Antibody Fv variants against a bacterial Rieske domain-containing protein

The site on this bacterial Rieske domain-containing protein posed a mixed chemical problem. It lay mostly in loops, where several glutamates sat alongside tryptophan, leucine, histidines and prolines. A binder had to cover the nonpolar groups while compensating any carboxylate or backbone group that it shielded from water. All structures and outcomes here were computed, and none was measured by experiment.

Target sequence: MHRVCPLADLDEGKPFAVELADTPVVLVRQGEQVHALRDECTHAEVSLSEGELTRNGLECWLHGSCFDLRTGAPSTPPATEPVPVYAVTVIDGDVHVDVDTRTN

Starting design: VH: EVQLVESGGGLVQPGGSLRLSCAASGFTSNNNHMNWVRQAPGKGLEWVSWIRYDGSSTFYADSVKGRFTISRDNAKNSLSLQMNSLRDEDTAVYYCARPNDYDYDGYMSVWGQGTTVTVSS VL: DIQMTQSPSSVSASVGDRVTITCRASQGISRVLAWYQQKPGKAPKFLIYAASTLQSGVPSRFSGSGSGTDFTLTISSLQPEDFATYYCLQMRNRPPTFGGGTKVEIK

Co-folded model of the target and the binder:
Amino acid sequence: MHRVCPLADLDEGKPFAVELADTPVVLVRQGEQVHALRDECTHAEVSLSEGELTRNGLECWLHGSCFDLRTGAPSTPPATEPVPVYAVTVIDGDVHVDVDTRTN
Amino acid sequence: EVQLVESGGGLVQPGGSLRLSCAASGFTSNNNHMNWVRQAPGKGLEWVSWIRYDGSSTFYADSVKGRFTISRDNAKNSLSLQMNSLRDEDTAVYYCARPNDYDYDGYMSVWGQGTTVTVSS
Amino acid sequence: DIQMTQSPSSVSASVGDRVTITCRASQGISRVLAWYQQKPGKAPKFLIYAASTLQSGVPSRFSGSGSGTDFTLTISSLQPEDFATYYCLQMRNRPPTFGGGTKVEIK
Repeated sequence: MHRVCPLADLDEGKPFAVELADTPVVLVRQGEQVHALRDECTHAEVSLSEGELTRNGLECWLHGSCFDLRTGAPSTPPATEPVPVYAVTVIDGDVHVDVDTRTN
Repeated sequence: EVQLVESGGGLVQPGGSLRLSCAASGFTSNNNHMNWVRQAPGKGLEWVSWIRYDGSSTFYADSVKGRFTISRDNAKNSLSLQMNSLRDEDTAVYYCARPNDYDYDGYMSVWGQGTTVTVSS
Repeated sequence: DIQMTQSPSSVSASVGDRVTITCRASQGISRVLAWYQQKPGKAPKFLIYAASTLQSGVPSRFSGSGSGTDFTLTISSLQPEDFATYYCLQMRNRPPTFGGGTKVEIK
């Protein structure tokens, strides 16, 4: 479990990139909840943190594949494989991520 | 076969403005992301700007942010770059570039011939 | 920004020589790397994408390899038309960034 940052440092819906033990991770805050996904599109390995949160999920900026924040599942082509999603806990206002435990 | 043709280059004084255009032809209309890339005389390639296939999102190199505006008109298969507050370091050949529609990896596989912008007193 | 460092900046070679060009990223870019060829007065020509995949119509004497931070472009037997400047490009993170280029010159 890695302590990443205060929850207050995360802007609503804005992807935040971090590297945790050589794992690229993107955080997306929705209210008091934070989602952590591997920061890598499964189609072309491009950083998802460079994309935008849409109503269909986190969109890859290169080809527009969208990934569900909870499940990592792609909702649009060309991606066909889910992105790893990691466990997140907020402790005393700080975001913690476990990159060794997928939730999907 | 996809072809891209840039136009609108020329000589302009520092602080001036210029609008570049890029016209696409020779293929079935599949809108894709578009890029501007520039190359100063005797120098390497520098990425300048990107626009999403539907025009809803843009991104700029820090060196041009706030001065350049990328836009597109998909009905005309055209891309534009409005360049304001031009500086000496903006002197370059400007290329438009985009991915091939058969390649989902998003790399800039199709390029125009370039148009030259010279910023000089 | 990710810095891309190409080596060498230039190389003198003869027709038939094996030429190797390297590109190093300042941080990991997985395999999100392309190679371009550019001749004077011409637009760049797309050669290789995803580090090692040849674009359609590119001669098989060109090959690419690498992942992470270290990448190579190899021309197995240099031909007269291969004298040009070669650039790498990463597109894993924005802004996309090019290497400084490697000029391949006739010896």

HC and LC mark the binder's heavy and light chains, and residues without either prefix belong to the target. Numbering is sequential along each chain. Each variant was made from and compared with the working design, meaning the best so far.

1. The predicted effect of LC S30M on binding was detrimental. The serine in CDR-L1 had rested against E45, and the methionine variant could not be placed reliably on the target. A longer, nonpolar side chain may have fitted poorly beside this acidic patch. The serine stayed.

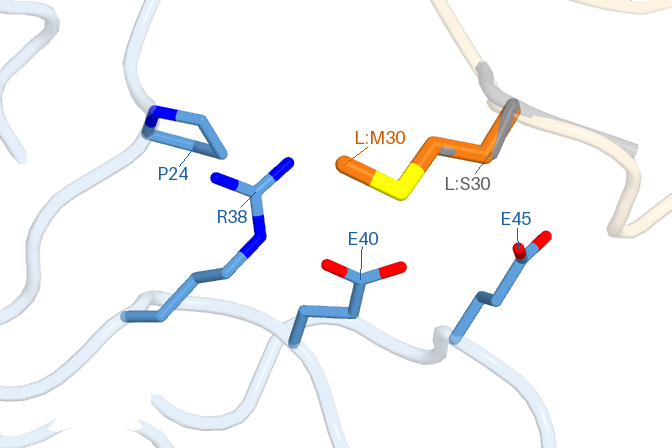
LC S30M near target E40 and E45, with the old side chain in gray, the new one in orange and target residues in blue. Dashes in these pictures mark polar contacts in a single prediction; the discussion ignores those that don't recur across predictions.

2. HC W50V appeared detrimental to modelled binding and was dropped. The CDR-H2 tryptophan had packed against W61, and no dependable binding mode emerged with valine. Although hydrophobic, valine was probably too small to replace the broad face of an indole ring.

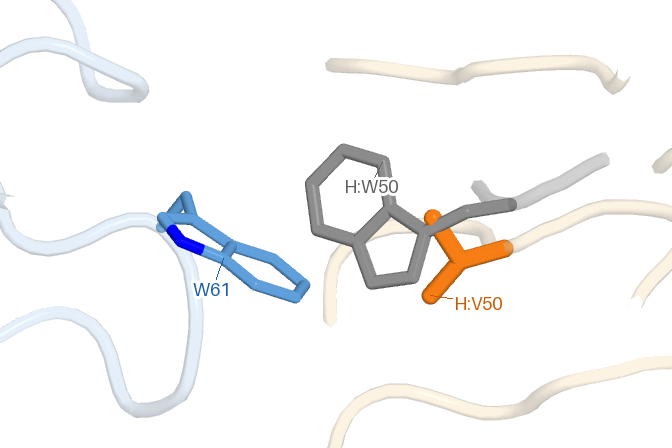
HC W50V beside target W61.

3. The computed affinity of HC Y104T came out ahead of the working design, and the change was kept. The CDR-H3 tyrosine had contacted H43, H63 and P78, with its backbone hydrogen-bonded to both histidines. Threonine retained only the packing against P78, so the contacts did not explain the gain.

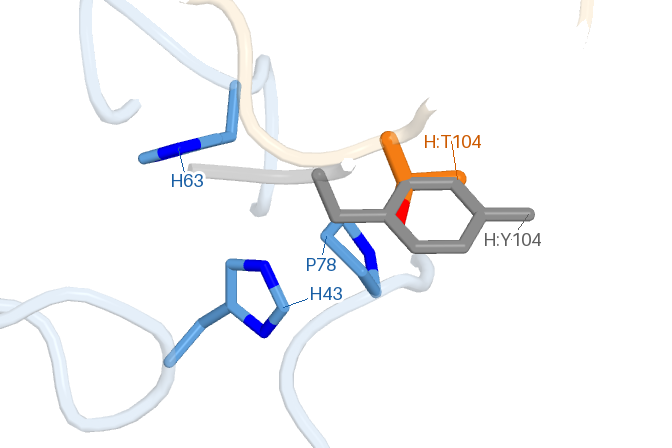
HC Y104T with target H43, H63 and P78.

4. The LC R92V variant was predicted to associate far less readily than the working design. The CDR-L3 arginine had formed a salt bridge with E40 and hydrogen bonds to S47 and the backbones of D39, E45 and S47. Valine gave no trustworthy complex, plausibly because it lacked the reach and charge to sustain that network. It was discarded.

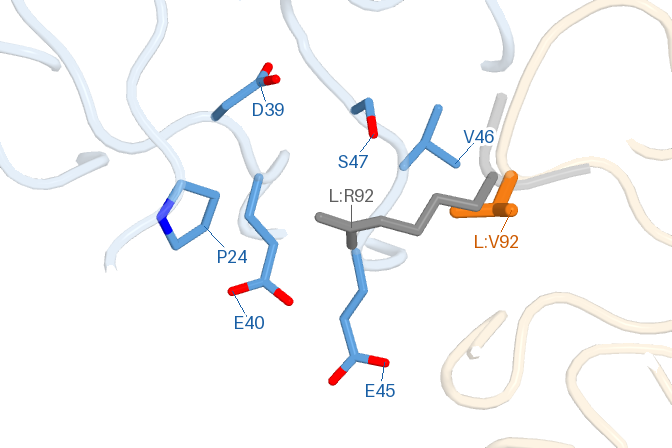
LC R92V with target D39, E40, E45 and S47.

5. LC R92K was expected to bind better than the working design and was carried forward. Lysine kept the E40 salt bridge, the hydrogen bond to the E45 backbone and the main-chain pairing with S47, but gave up the D39 contact and the other bond to S47. Taken with valine, this suggested that a long, positive side chain mattered here, though the contacts left lysine's advantage unexplained.

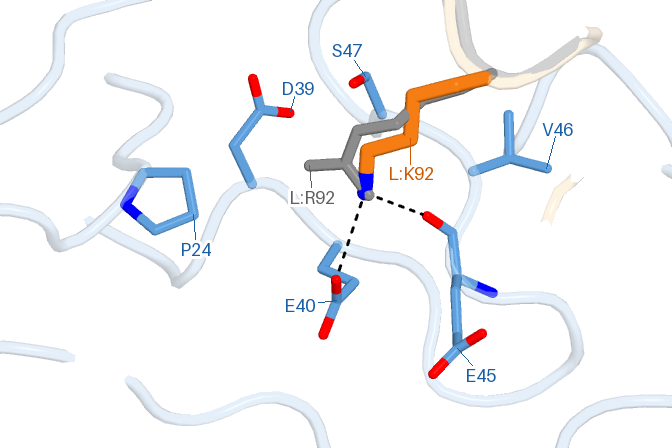
LC R92K with target D39, E40, E45 and S47.

6. HC H33N made the modelled interaction neither stronger nor weaker. In CDR-H1, asparagine preserved the histidine's hydrogen bond to the W61 backbone but lost its packing against L62, which apparently contributed little. The working design retained histidine.

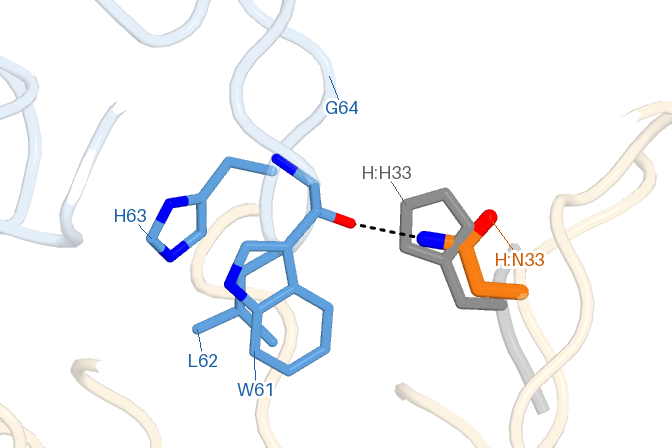
HC H33N near target W61, L62 and H63.

7. The computed effect of HC W50S on binding was strongly detrimental, and the tryptophan stayed. Where the indole had lain against W61, serine made no lasting contact with the target. The loss was larger than with valine, consistent with a need for nonpolar bulk at this position.

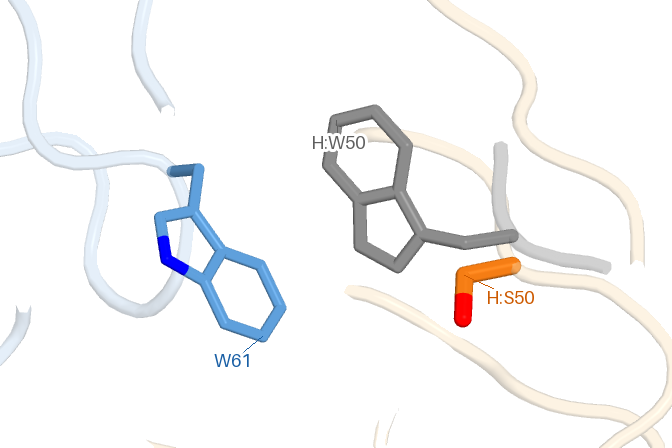
HC W50S beside target W61.

8. LC N93R with LC R94F appeared highly detrimental to predicted binding, and neither was kept. In CDR-L3, the asparagine had hydrogen-bonded to S47 and touched E50. The arginine had formed a salt bridge with E50, bonded to its backbone and packed against both E50 and W61. The variant had no reliable placement, and the loss could not be assigned to either change alone.

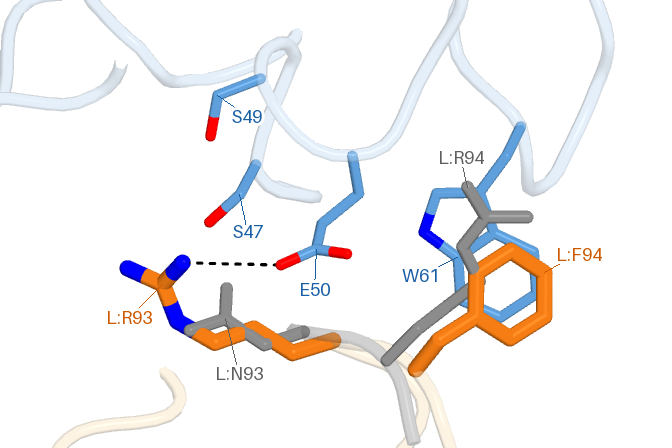
LC N93R and LC R94F with target S47, E50 and W61.

9. The predicted affinity of LC R94N came out far behind the working design, so the arginine remained. No convincing complex was obtained. Asparagine is polar but short and neutral, so it could not replace the salt bridge with E50 and probably could not span E50 and W61.

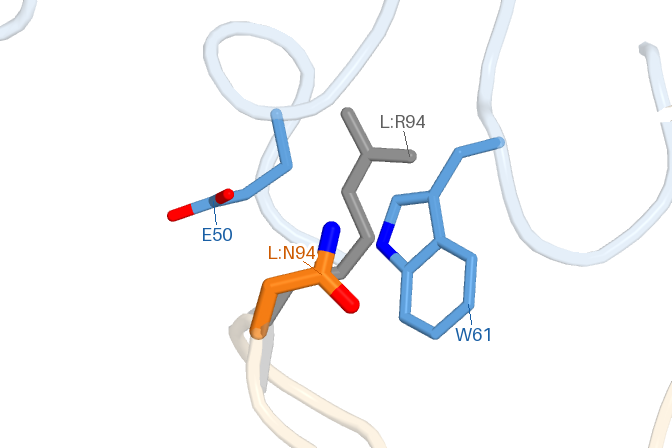
LC R94N with target E50 and W61.

10. The variant combining HC R52K and HC D103K was predicted to associate more readily and became the working design. In CDR-H2, lysine maintained the salt bridge with E59. In CDR-H3, the aspartate had made no consistent contact, whereas lysine hydrogen-bonded to the P77 backbone. Elsewhere, HC H33 gained a bond to the L62 backbone and HC Y102 settled against H63, while HC T104 lost contact with P78 and LC P96 with W61. Added positive charge may have suited the acidic site, but neither change was tested alone.

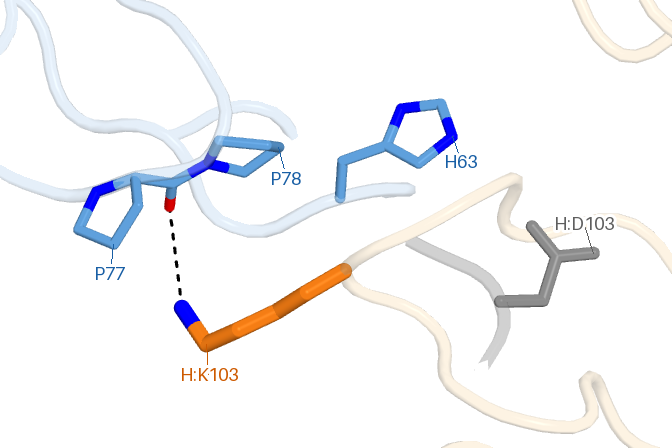
HC D103K near target H63, P77 and P78, with the previous binder overlaid on the new pose.

11. HC G106I was expected to bind much worse than the working design and was rejected. The CDR-H3 glycine had only grazed L62 and H63, while isoleucine packed against both and against A44. LC P96 regained contact with W61, but HC D105 lost its backbone hydrogen bond to H63 and LC V32 its packing against V46. The added bulk probably displaced neighbouring residues or disturbed a loop shape that depended on glycine.

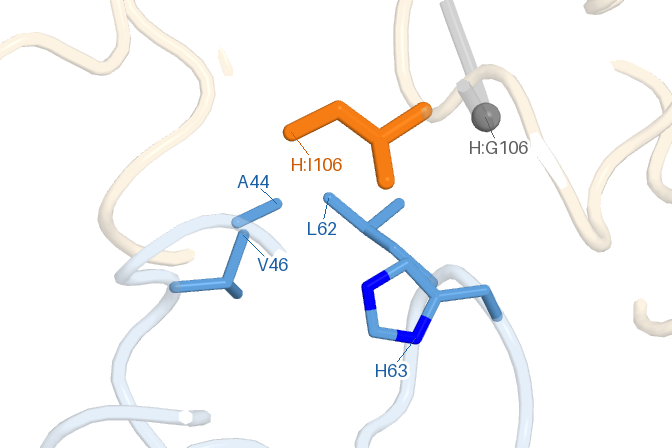
HC G106I with target A44, V46, L62 and H63.

12. HC D105G with LC R94W made the computed interaction much weaker, and both were dropped. HC D105 had bonded to H63 through its backbone, and LC R94 had engaged E50 and W61. The variant's binding mode was uncertain. The result matched the other losses of LC R94, although extra flexibility in CDR-H3 could also have contributed.

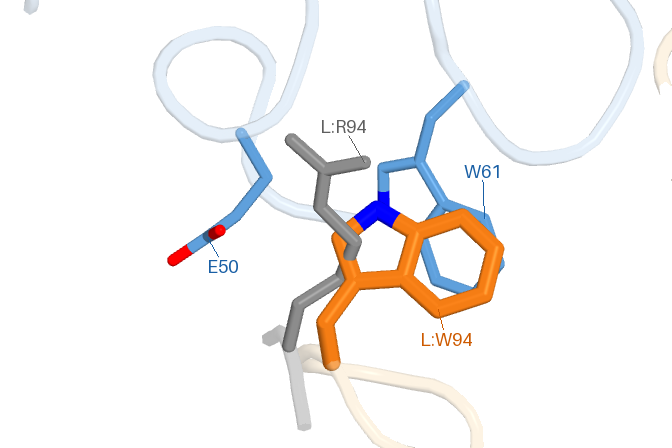
LC R94W with target E50 and W61.

13. The modelled effect of LC R31N on binding was detrimental. The CDR-L1 arginine had held E45 through a salt bridge and a hydrogen bond from its own backbone, whereas asparagine only brushed A44 and E45. Loss of the charge pair was the likely cause, and the arginine was retained.

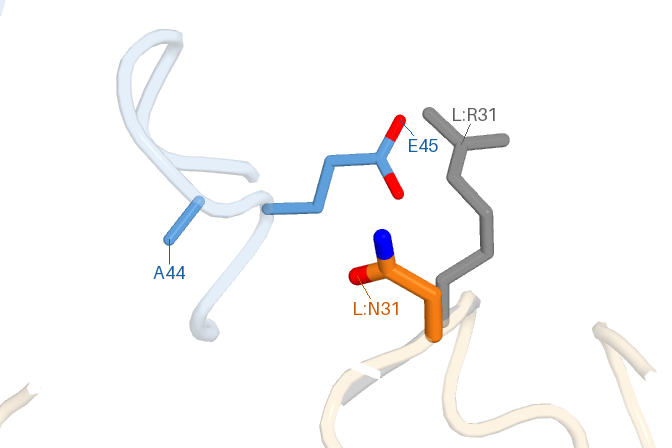
LC R31N near target A44 and E45.

14. HC S57D with LC S30G appeared inconsequential for predicted binding and was not adopted. In CDR-H2, aspartate replaced a hydrogen bond to E52 with a nearby like charge. LC S30 had hydrogen-bonded to E40 and packed against E45, while glycine scarcely reached E45. Both sets of contacts looked poorer, so they did not account for the even result.

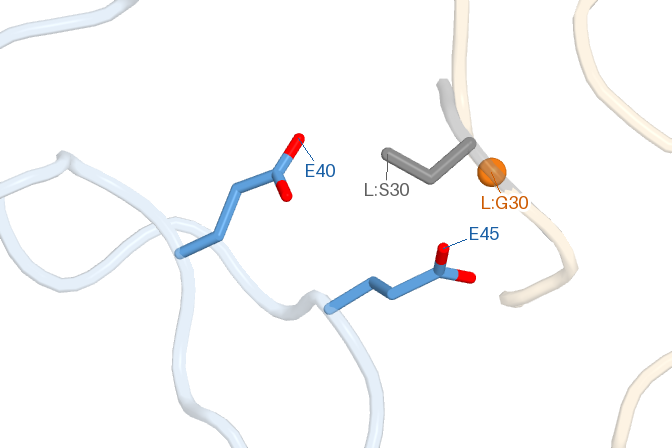
LC S30G near target E40 and E45.

15. The computed affinity of HC K52R with LC V32A came out far behind, leaving the working design unchanged. The restored arginine still paired with E59. In CDR-L1, valine had packed against E45 and V46, but alanine made only glancing contact with A44 and V46, and LC K92 now lay against V46. Lost packing was a plausible cause, though the two changes were not separated.

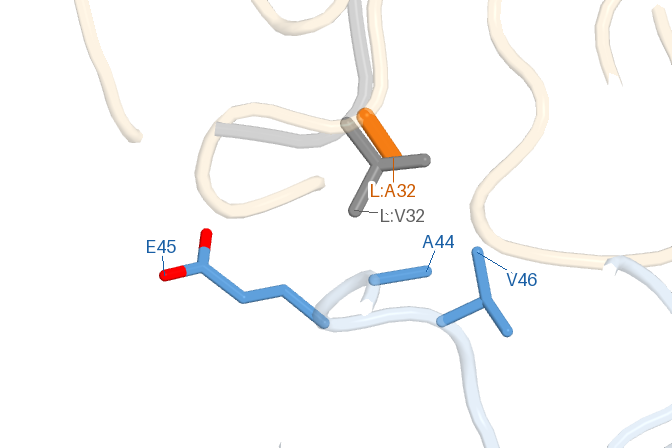
LC V32A with target A44, E45 and V46.

16. The variant combining LC K92R and LC N93H was predicted to associate far less readily and was set aside. Arginine kept the lysine's contacts and added the D39 backbone and V46. Histidine lost the asparagine's hydrogen bond to S47 and most of its contact with E50. Arginine had already trailed lysine in variant 5, so both changes may have contributed.

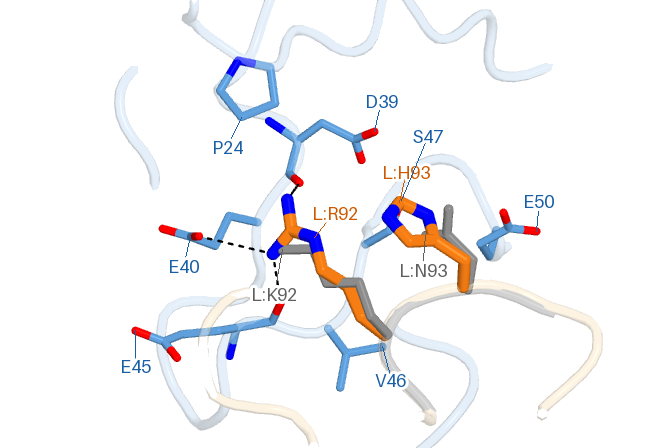
LC K92R and LC N93H with target D39, E40, E45, V46, S47 and E50.

The best design overall was variant 10, carrying HC R52K, HC D103K, HC Y104T and LC R92K. It was predicted to bind far better than the start, and its interface was modelled with confidence.

Final design: VH: EVQLVESGGGLVQPGGSLRLSCAASGFTSNNNHMNWVRQAPGKGLEWVSWIKYDGSSTFYADSVKGRFTISRDNAKNSLSLQMNSLRDEDTAVYYCARPNDYKTDGYMSVWGQGTTVTVSS VL: DIQMTQSPSSVSASVGDRVTITCRASQGISRVLAWYQQKPGKAPKFLIYAASTLQSGVPSRFSGSGSGTDFTLTISSLQPEDFATYYCLQMKNRPPTFGGGTKVEIK

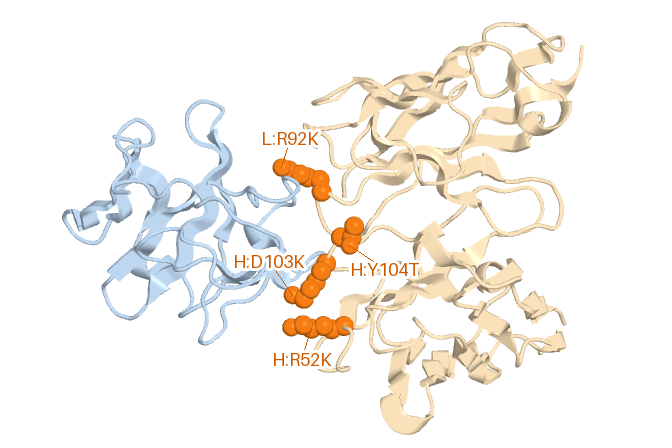
The whole final complex, with the target in pale blue, the binder in pale orange and side chains that differ from the start as orange spheres.

The predictions favored long, positive side chains facing the target's glutamates: LC R31 at E45, LC K92 at E40, LC R94 at E50 and HC K52 at E59. Lysine outranked arginine at LC 92, while HC K52 and HC K103, which reached the P77 backbone, were supported only as a pair. W61 was best met by a large aromatic at HC 50. LC V32 against E45 and V46, and LC N93 bonding to S47, looked worth keeping, though that evidence came from paired changes. In CDR-H3, the predictions preferred the smaller option tried at HC 104 (threonine) and HC 106 (glycine). HC 33 tolerated asparagine, and HC 57 and LC 30 tolerated a joint change to other small residues. The changes to avoid were neutral replacements at the LC salt bridges, smaller residues at HC 50, and added bulk at HC 106 or LC 30.